# Designing a minibinder for gas vesicle protein G1

The target was gas vesicle protein G1 from Halobacterium salinarum.

Target sequence: MFIIDDLFVSPFFSLLDILQTMALDEMYDTKSIRDDIKENQLLYEVGERSDEEYQQRKQALESQLEMAEQVQEQMRDRMEVKK

Starting binder: SDEELEYAIMRSILDYGVQNLKIFKRLAILIASRSDSSEDIEDANEVVSDIENFIEAFASASDEELADLMGDAMELLIKIYNFWMAHRARKAAQ

Folding the sequences together gives this model.
Amino acid sequence: MFIIDDLFVSPFFSLLDILQTMALDEMYDTKSIRDDIKENQLLYEVGERSDEEYQQRKQALESQLEMAEQVQEQMRDRMEVKK
Amino acid sequence: SDEELEYAIMRSILDYGVQNLKIFKRLAILIASRSDSSEDIEDANEVVSDIENFIEAFASASDEELADLMGDAMELLIKIYNFWMAHRARKAAQ
């Protein structure tokens, strides 16, 4: 059993570090999600979207925003620990 | 014992990996939910499934399974890396 030696441990943590950095770059622009939420509301108010389509889009967008905010908080906590 | 210490170290390494995999899973789900690319959606769904399967396997793993899980974790991280590189390439082409 040889998993704990330098041949595994160093590449494993190096790849994790690369992926953490890429995750920060792939963090969603919450402004874009919030803009989509505003657009959905506007289109509903002006009669361009049905109640059903409005609620479906609203639910999806609010779920996306919550997820993006969770990722931001988790990544911030990890970067604060590293610092 | 030395064996118990080695297993404990492997579990600590894998636990750190799982905490990161939970974040990467959320990002993959978000990418799939916002992407117009069938390739992004298909790849993201596979990555999510593989992450979920890995977390479940680790949660029920015996000590004897840890070495295999270490290898599985490395393969999964490489797969996630390739997924994100492909996604970035598609996004840059828009």

None of these binders was made or tested, so every structure and outcome is a prediction.

## M70→N, L77→M and Y81→F

These substitutions fell in binder helix 3, where M70 touched target I3 and F8, and L77 and Y81 covered a hydrophobic stretch from target F12 to M22. The mutant ranked worse than the start, which remained the parent sequence.

M77 and F81 kept the same partners, whereas N70 switched to target L7, hydrogen-bonding to its backbone. Losing nonpolar contact there may have hurt, though the substitutions were not tried separately.

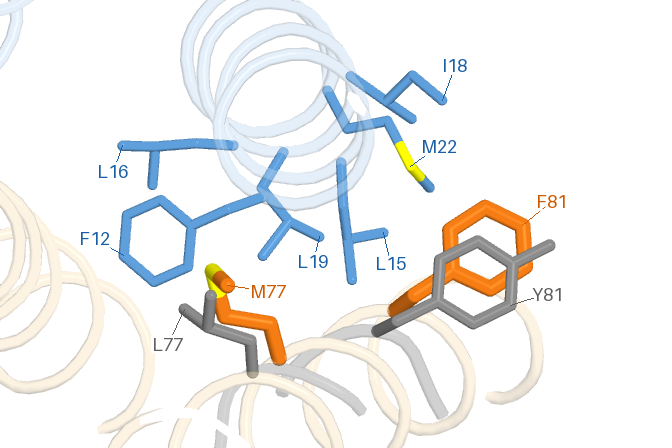
L77→M and Y81→F near target F12, L19 and M22, with old side chains gray, new ones orange and target residues blue. Here and below, any dashes link polar atoms that lie close in one sampled model; the discussion ignores those that don't recur across predictions.

## I23→V, L27→F and L30→M

In binder helix 1, I23 met target Q74 and M75, while L27 and L30 shared target Y28. Replacing all three was predicted to be harmless, but was not carried forward.

The smaller V23 only grazed the target. F27 and M30 both found target M27, and this new hydrophobic contact perhaps compensated.

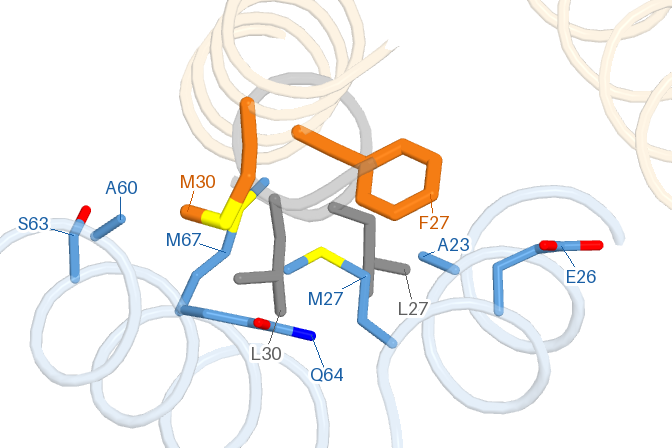
L27→F and L30→M near target E26, M27, Q64 and M67.

## F24→I, L30→F and Y81→W

Binder F24 and Y81 both lay against target L19, and L30 sat among target Y28, Q64 and A68. This mutant ranked far lower and was dropped.

No reliable bound arrangement emerged, so contacts cannot explain the result. Larger rings at 30 and 81 may have crowded the interface, or the ring at 24 may have been needed.

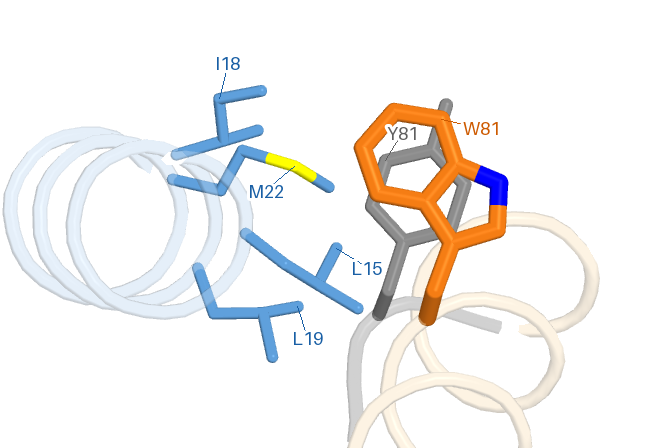
Y81→W with target L15, I18, L19 and M22.

## N20→D and M85→E

Binder N20 touched target L16 and hydrogen-bonded to target Q20, while M85, in helix 3, rested on target M22. Making both acidic was predicted to be helpful, and this mutant became the parent sequence.

D20 kept those contacts and added a salt bridge to target R78, while E85 still touched target M22. Aspartate offers nearly asparagine's shape with a negative charge, making the new bridge the likeliest explanation, though not an isolated one.

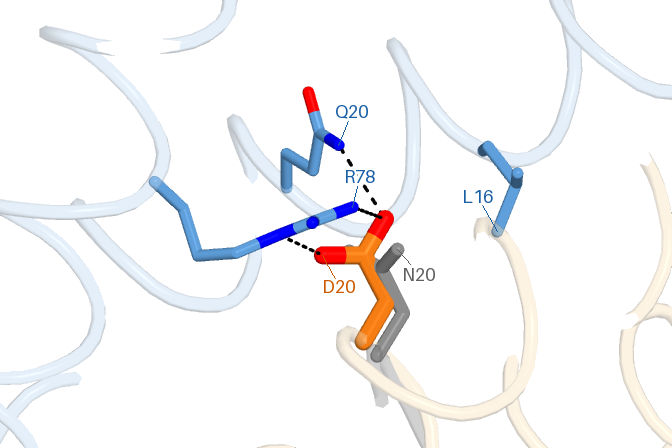
N20→D with target L16, Q20 and R78.

## I9→M, R26→Y and I78→Y

Binder I9 contacted target I4, and I78 brushed target L15. Binder R26 lay along target M67 and V71, hydrogen-bonding to Q70. The mutant ranked about level with the parent sequence, which was retained.

Y78 made firmer contact with target L15, but M9 and Y26 hardly reached their partners, so gains and losses may have cancelled.

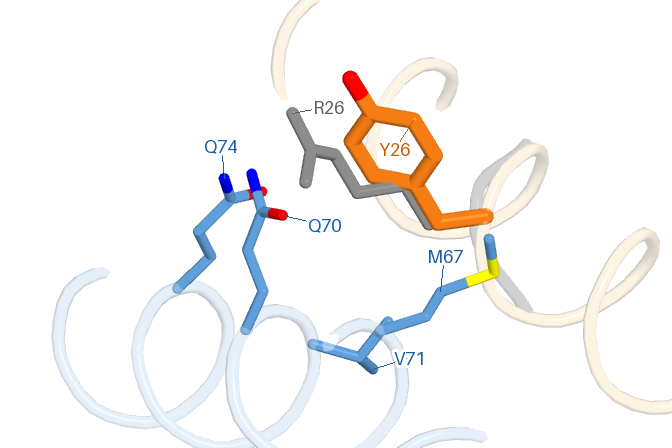
R26→Y beside target M67, Q70, V71 and Q74.

## I13→M, I29→K and W84→F

Binder I13 touched target F12 and F13, I29 touched target M67, and W84 covered target L19, M22 and A23. The substitutions were predicted to be tolerated, without a gain, and were not kept.

M13 additionally reached target V9, possibly offsetting K29's looser contact and F84's loss of target A23.

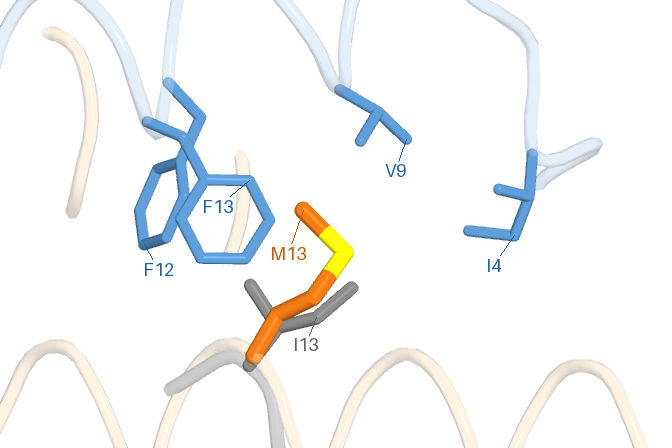
I13→M among target I4, V9, F12 and F13.

## I13→M, R26→N and S33→A

I13→M returned beside the target's F12 and F13, now with substitutions at binder R26, which hydrogen-bonded to target Q70, and S33, which touched target Q64. This combination ranked higher and became the parent sequence.

M13 again reached target V9, N26 hydrogen-bonded to target Q74, and A33 stayed against target Q64. Since M13 had also appeared in a neutral mutant, the new hydrogen bond or alanine's preference for helices may have contributed.

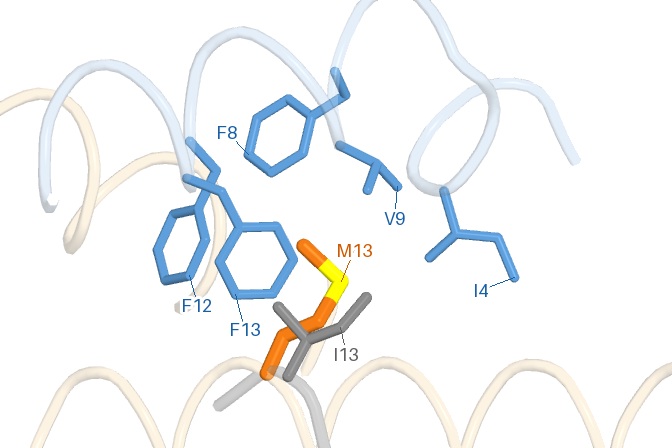
I13→M near target F8, V9, F12 and F13.

## Y16→D, F24→A and N26→E

Binder Y16 lay against target F13, L16 and R78, F24 covered target L19 and A23, and N26 bonded to target Q74. Replacing them was predicted to be severely damaging, so the parent sequence stayed.

The binder shifted on the target, with A24 and E26 making only glancing contact. D16 formed a salt bridge to target R78, apparently a poor exchange for two aromatic rings on a hydrophobic surface.

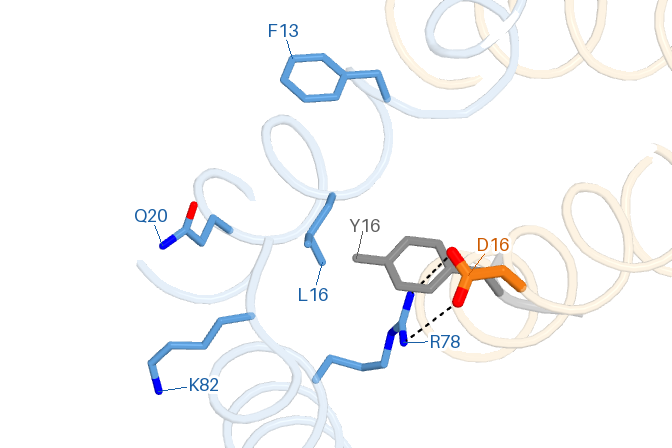
Y16→D with target F13, L16, R78 and K82.

## M74→W and R88→K

In helix 3, binder M74 nestled among target F8, P11, F12 and L15, while R88 skimmed target M22, D25 and E26. The ranking hardly moved, and neither substitution was adopted.

W74 lost target F8 but held the other three partners, and K88 remained peripheral. Position 74 seemed to have room for a large ring.

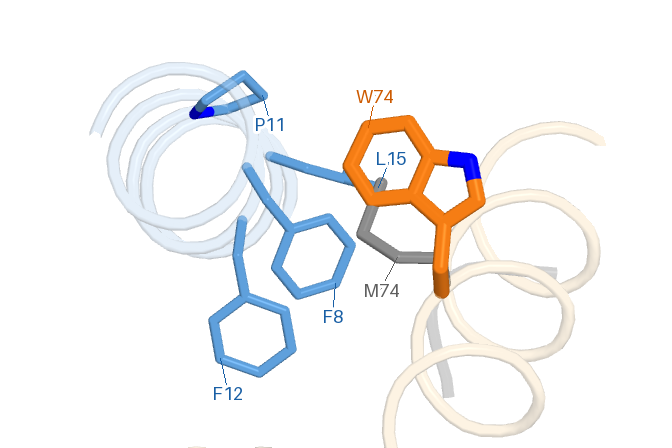
M74→W among target F8, P11, F12 and L15.

## I9→V and M74→Y

Binder M74 became tyrosine in that same patch, and I9, against target I4, became valine. By the model, this mutant was about as likely to bind as the parent sequence, which stayed.

V9 still reached target I4, and Y74 had the same partners as tryptophan had. Both sites appeared to need nonpolar contact more than an exact shape.

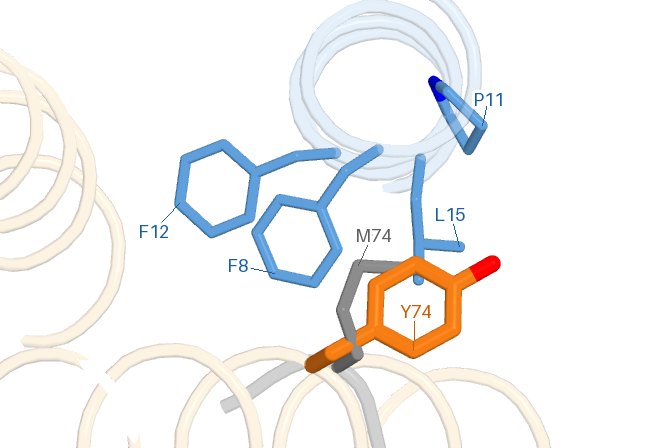
M74→Y among target F8, P11, F12 and L15.

## M10→F, M13→L and L30→Y

Binder M10 touched target I4, M13 spanned target V9, F12 and F13, and L30 fitted among target Y28, Q64, M67 and A68. The mutant ranked far worse and was discarded.

F10 gained target F2, but L13 held only target F13, and Y30 traded all four partners for target I33. With methionine tolerated earlier and both aromatic replacements found in steep declines, position 30 may be too tight for a ring, although other substitutions accompanied each.

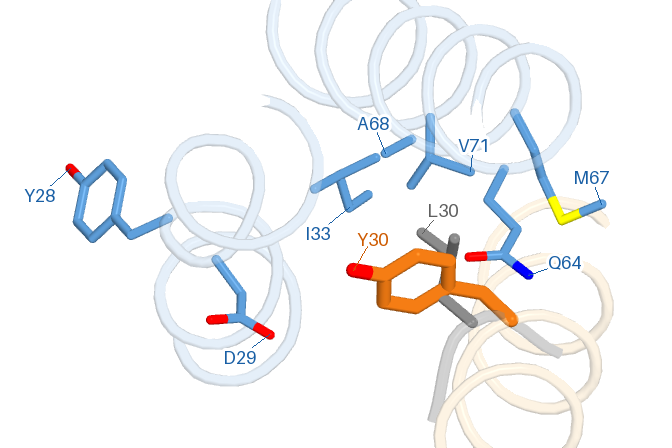
L30→Y near target Y28, I33, Q64 and A68.

## I9→V, G17→F and R34→V

Binder I9 touched target I4, and G17 scarcely met target F12 and L16. Binder R34 hydrogen-bonded to target Y28, S32 and Q64 and formed a salt bridge with target D36. The mutant was much less likely to bind, by the model, and was rejected.

V9 kept its contact and F17 settled against target F12 and L16, but V34 only touched target Q64. Valine cannot reproduce arginine's polar network, which probably mattered, though bulk at 17 could also have hurt.

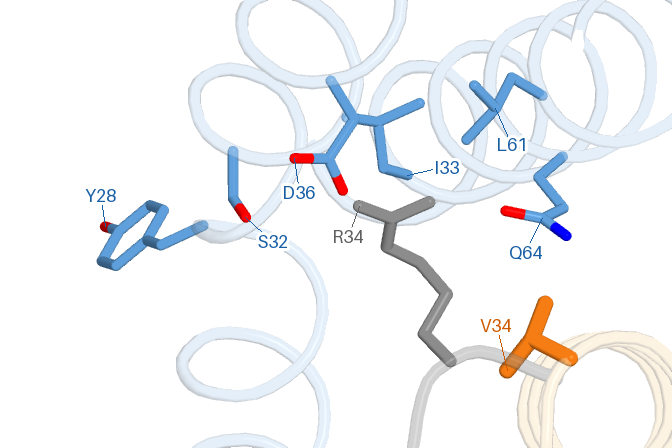
R34→V with target Y28, S32, D36 and Q64.

## Q19→G, D20→N and W84→F

Binder Q19 leaned on target R78, D20 paired with that arginine's charge, and W84 covered target L19, M22 and A23. This set was predicted to be harmful and was not kept.

N20 retained the hydrogen bond to target Q20 but lost the salt bridge, G19 nearly lost contact, and F84 again gave up target A23. A looser hold on target R78 was a plausible cause, as was glycine's tendency to destabilize helices.

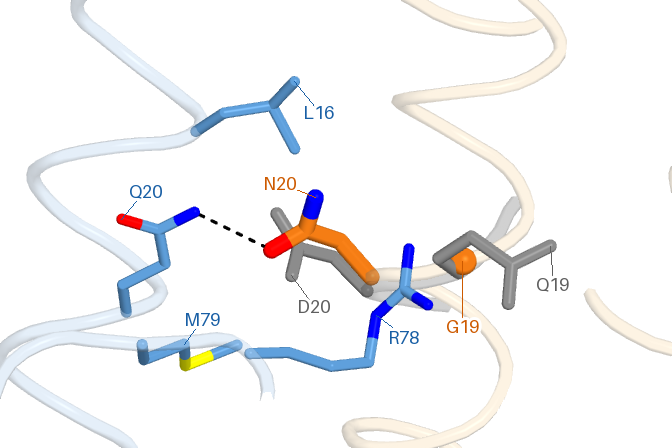
Q19→G and D20→N near target L16, Q20 and R78.

## Q19→E, W84→F and A89→E

Binder Q19, against target R78, became glutamate, as did A89, which had no consistent partner. W84, over target L19, M22 and A23, again became phenylalanine. The mutant ranked slightly better and became the parent sequence.

E19 stayed against target R78, F84 kept target L19 and M22, and E89 remained unengaged. Nearby, binder D20 gained a salt bridge to target K82. Extra negative charge near these basic residues may explain the small gain.

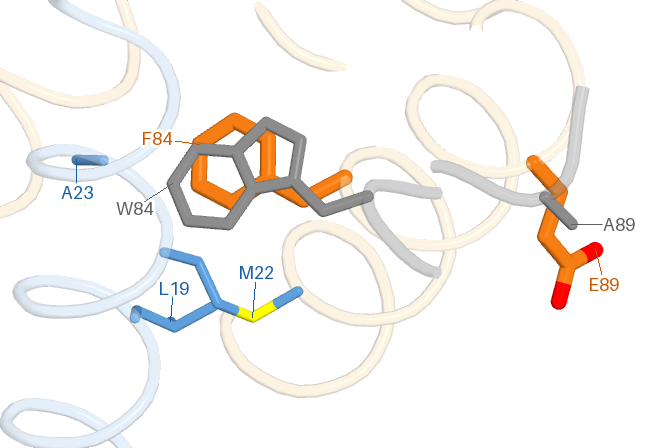
W84→F and A89→E, with target L19, M22 and A23.

## M13→I, N26→I and E85→K

Binder M13 contacted target V9, F12 and F13, N26 hydrogen-bonded to target Q74, and E85 now only brushed target M22. The substitutions were predicted to be neutral, leaving the parent sequence in place.

I13 exchanged target V9 for I4, and K85 stayed marginal despite its reversed charge. I26 lay against target M67, Q70 and V71, perhaps making up for the missing hydrogen bond.

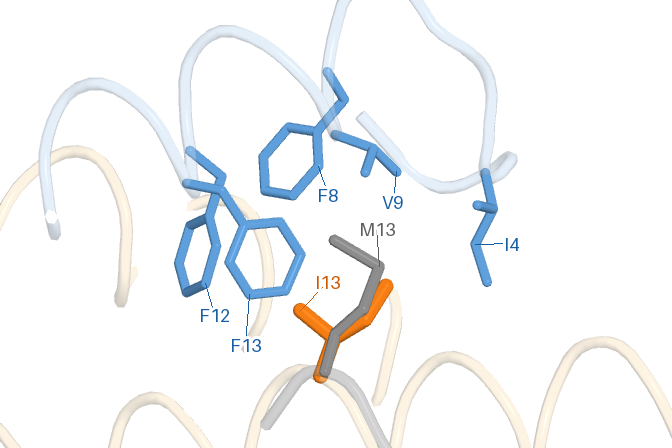
M13→I among target I4, V9, F12 and F13.

## E19→D, V47→I and A67→E

Binder E19 touched target R78, A67 touched target F2, and V47, in helix 2, had no regular partner. This mutant ranked about the same and was not adopted.

D19 formed a salt bridge to target R78, E67 met target I3, and I47 stayed off the interface. Binder D20 lost its bridge to target K82, so one charge pair may simply have replaced another.

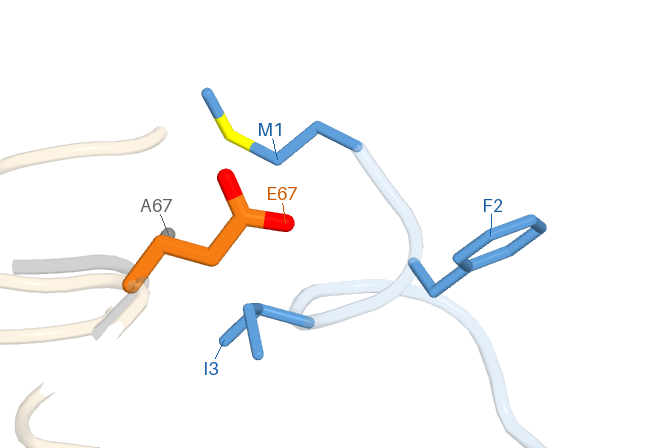
A67→E beside target M1, F2 and I3.

## What this target wants from a binder

The best design carried I13→M, Q19→E, N20→D, R26→N, S33→A, W84→F, M85→E and A89→E. It ranked far higher than the start, and its interface was predicted with confidence.

Final binder: SDEELEYAIMRSMLDYGVEDLKIFKNLAILIAARSDSSEDIEDANEVVSDIENFIEAFASASDEELADLMGDAMELLIKIYNFFEAHRERKAAQ

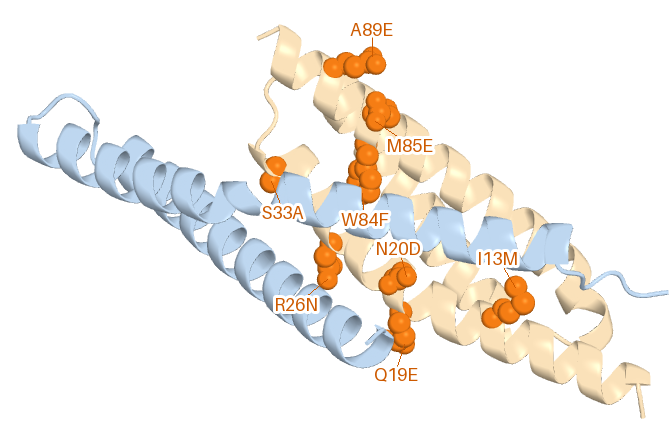
The final complex, with the target pale blue, the binder pale orange and side chains that differ from the start as orange spheres.

The predictions favor a hydrophobic face on binder helices 1 and 3, with M13, Y16, F24, M70, M74, L77, Y81 and F84 covering the target from F8 to A23. Within it, they support rings at 16 and 24, methionine or isoleucine at 13, and a nonpolar residue at 70. Position 74 accepted methionine, tryptophan or tyrosine, and 84 took tryptophan or phenylalanine.

Around that face, they favor complementary charges: binder aspartate at 20 for target R78 and K82, and binder arginine at 34 for target D36 and its polar neighbors. Position 30 appears to suit leucine or methionine, while 26 and 85 are more permissive.

Because substitutions always came in groups, these preferences remain inferences. The mutants predicted to fare worst suggest avoiding a ring at binder position 30, removal of the rings at 16 and 24, and loss of the arginine at 34.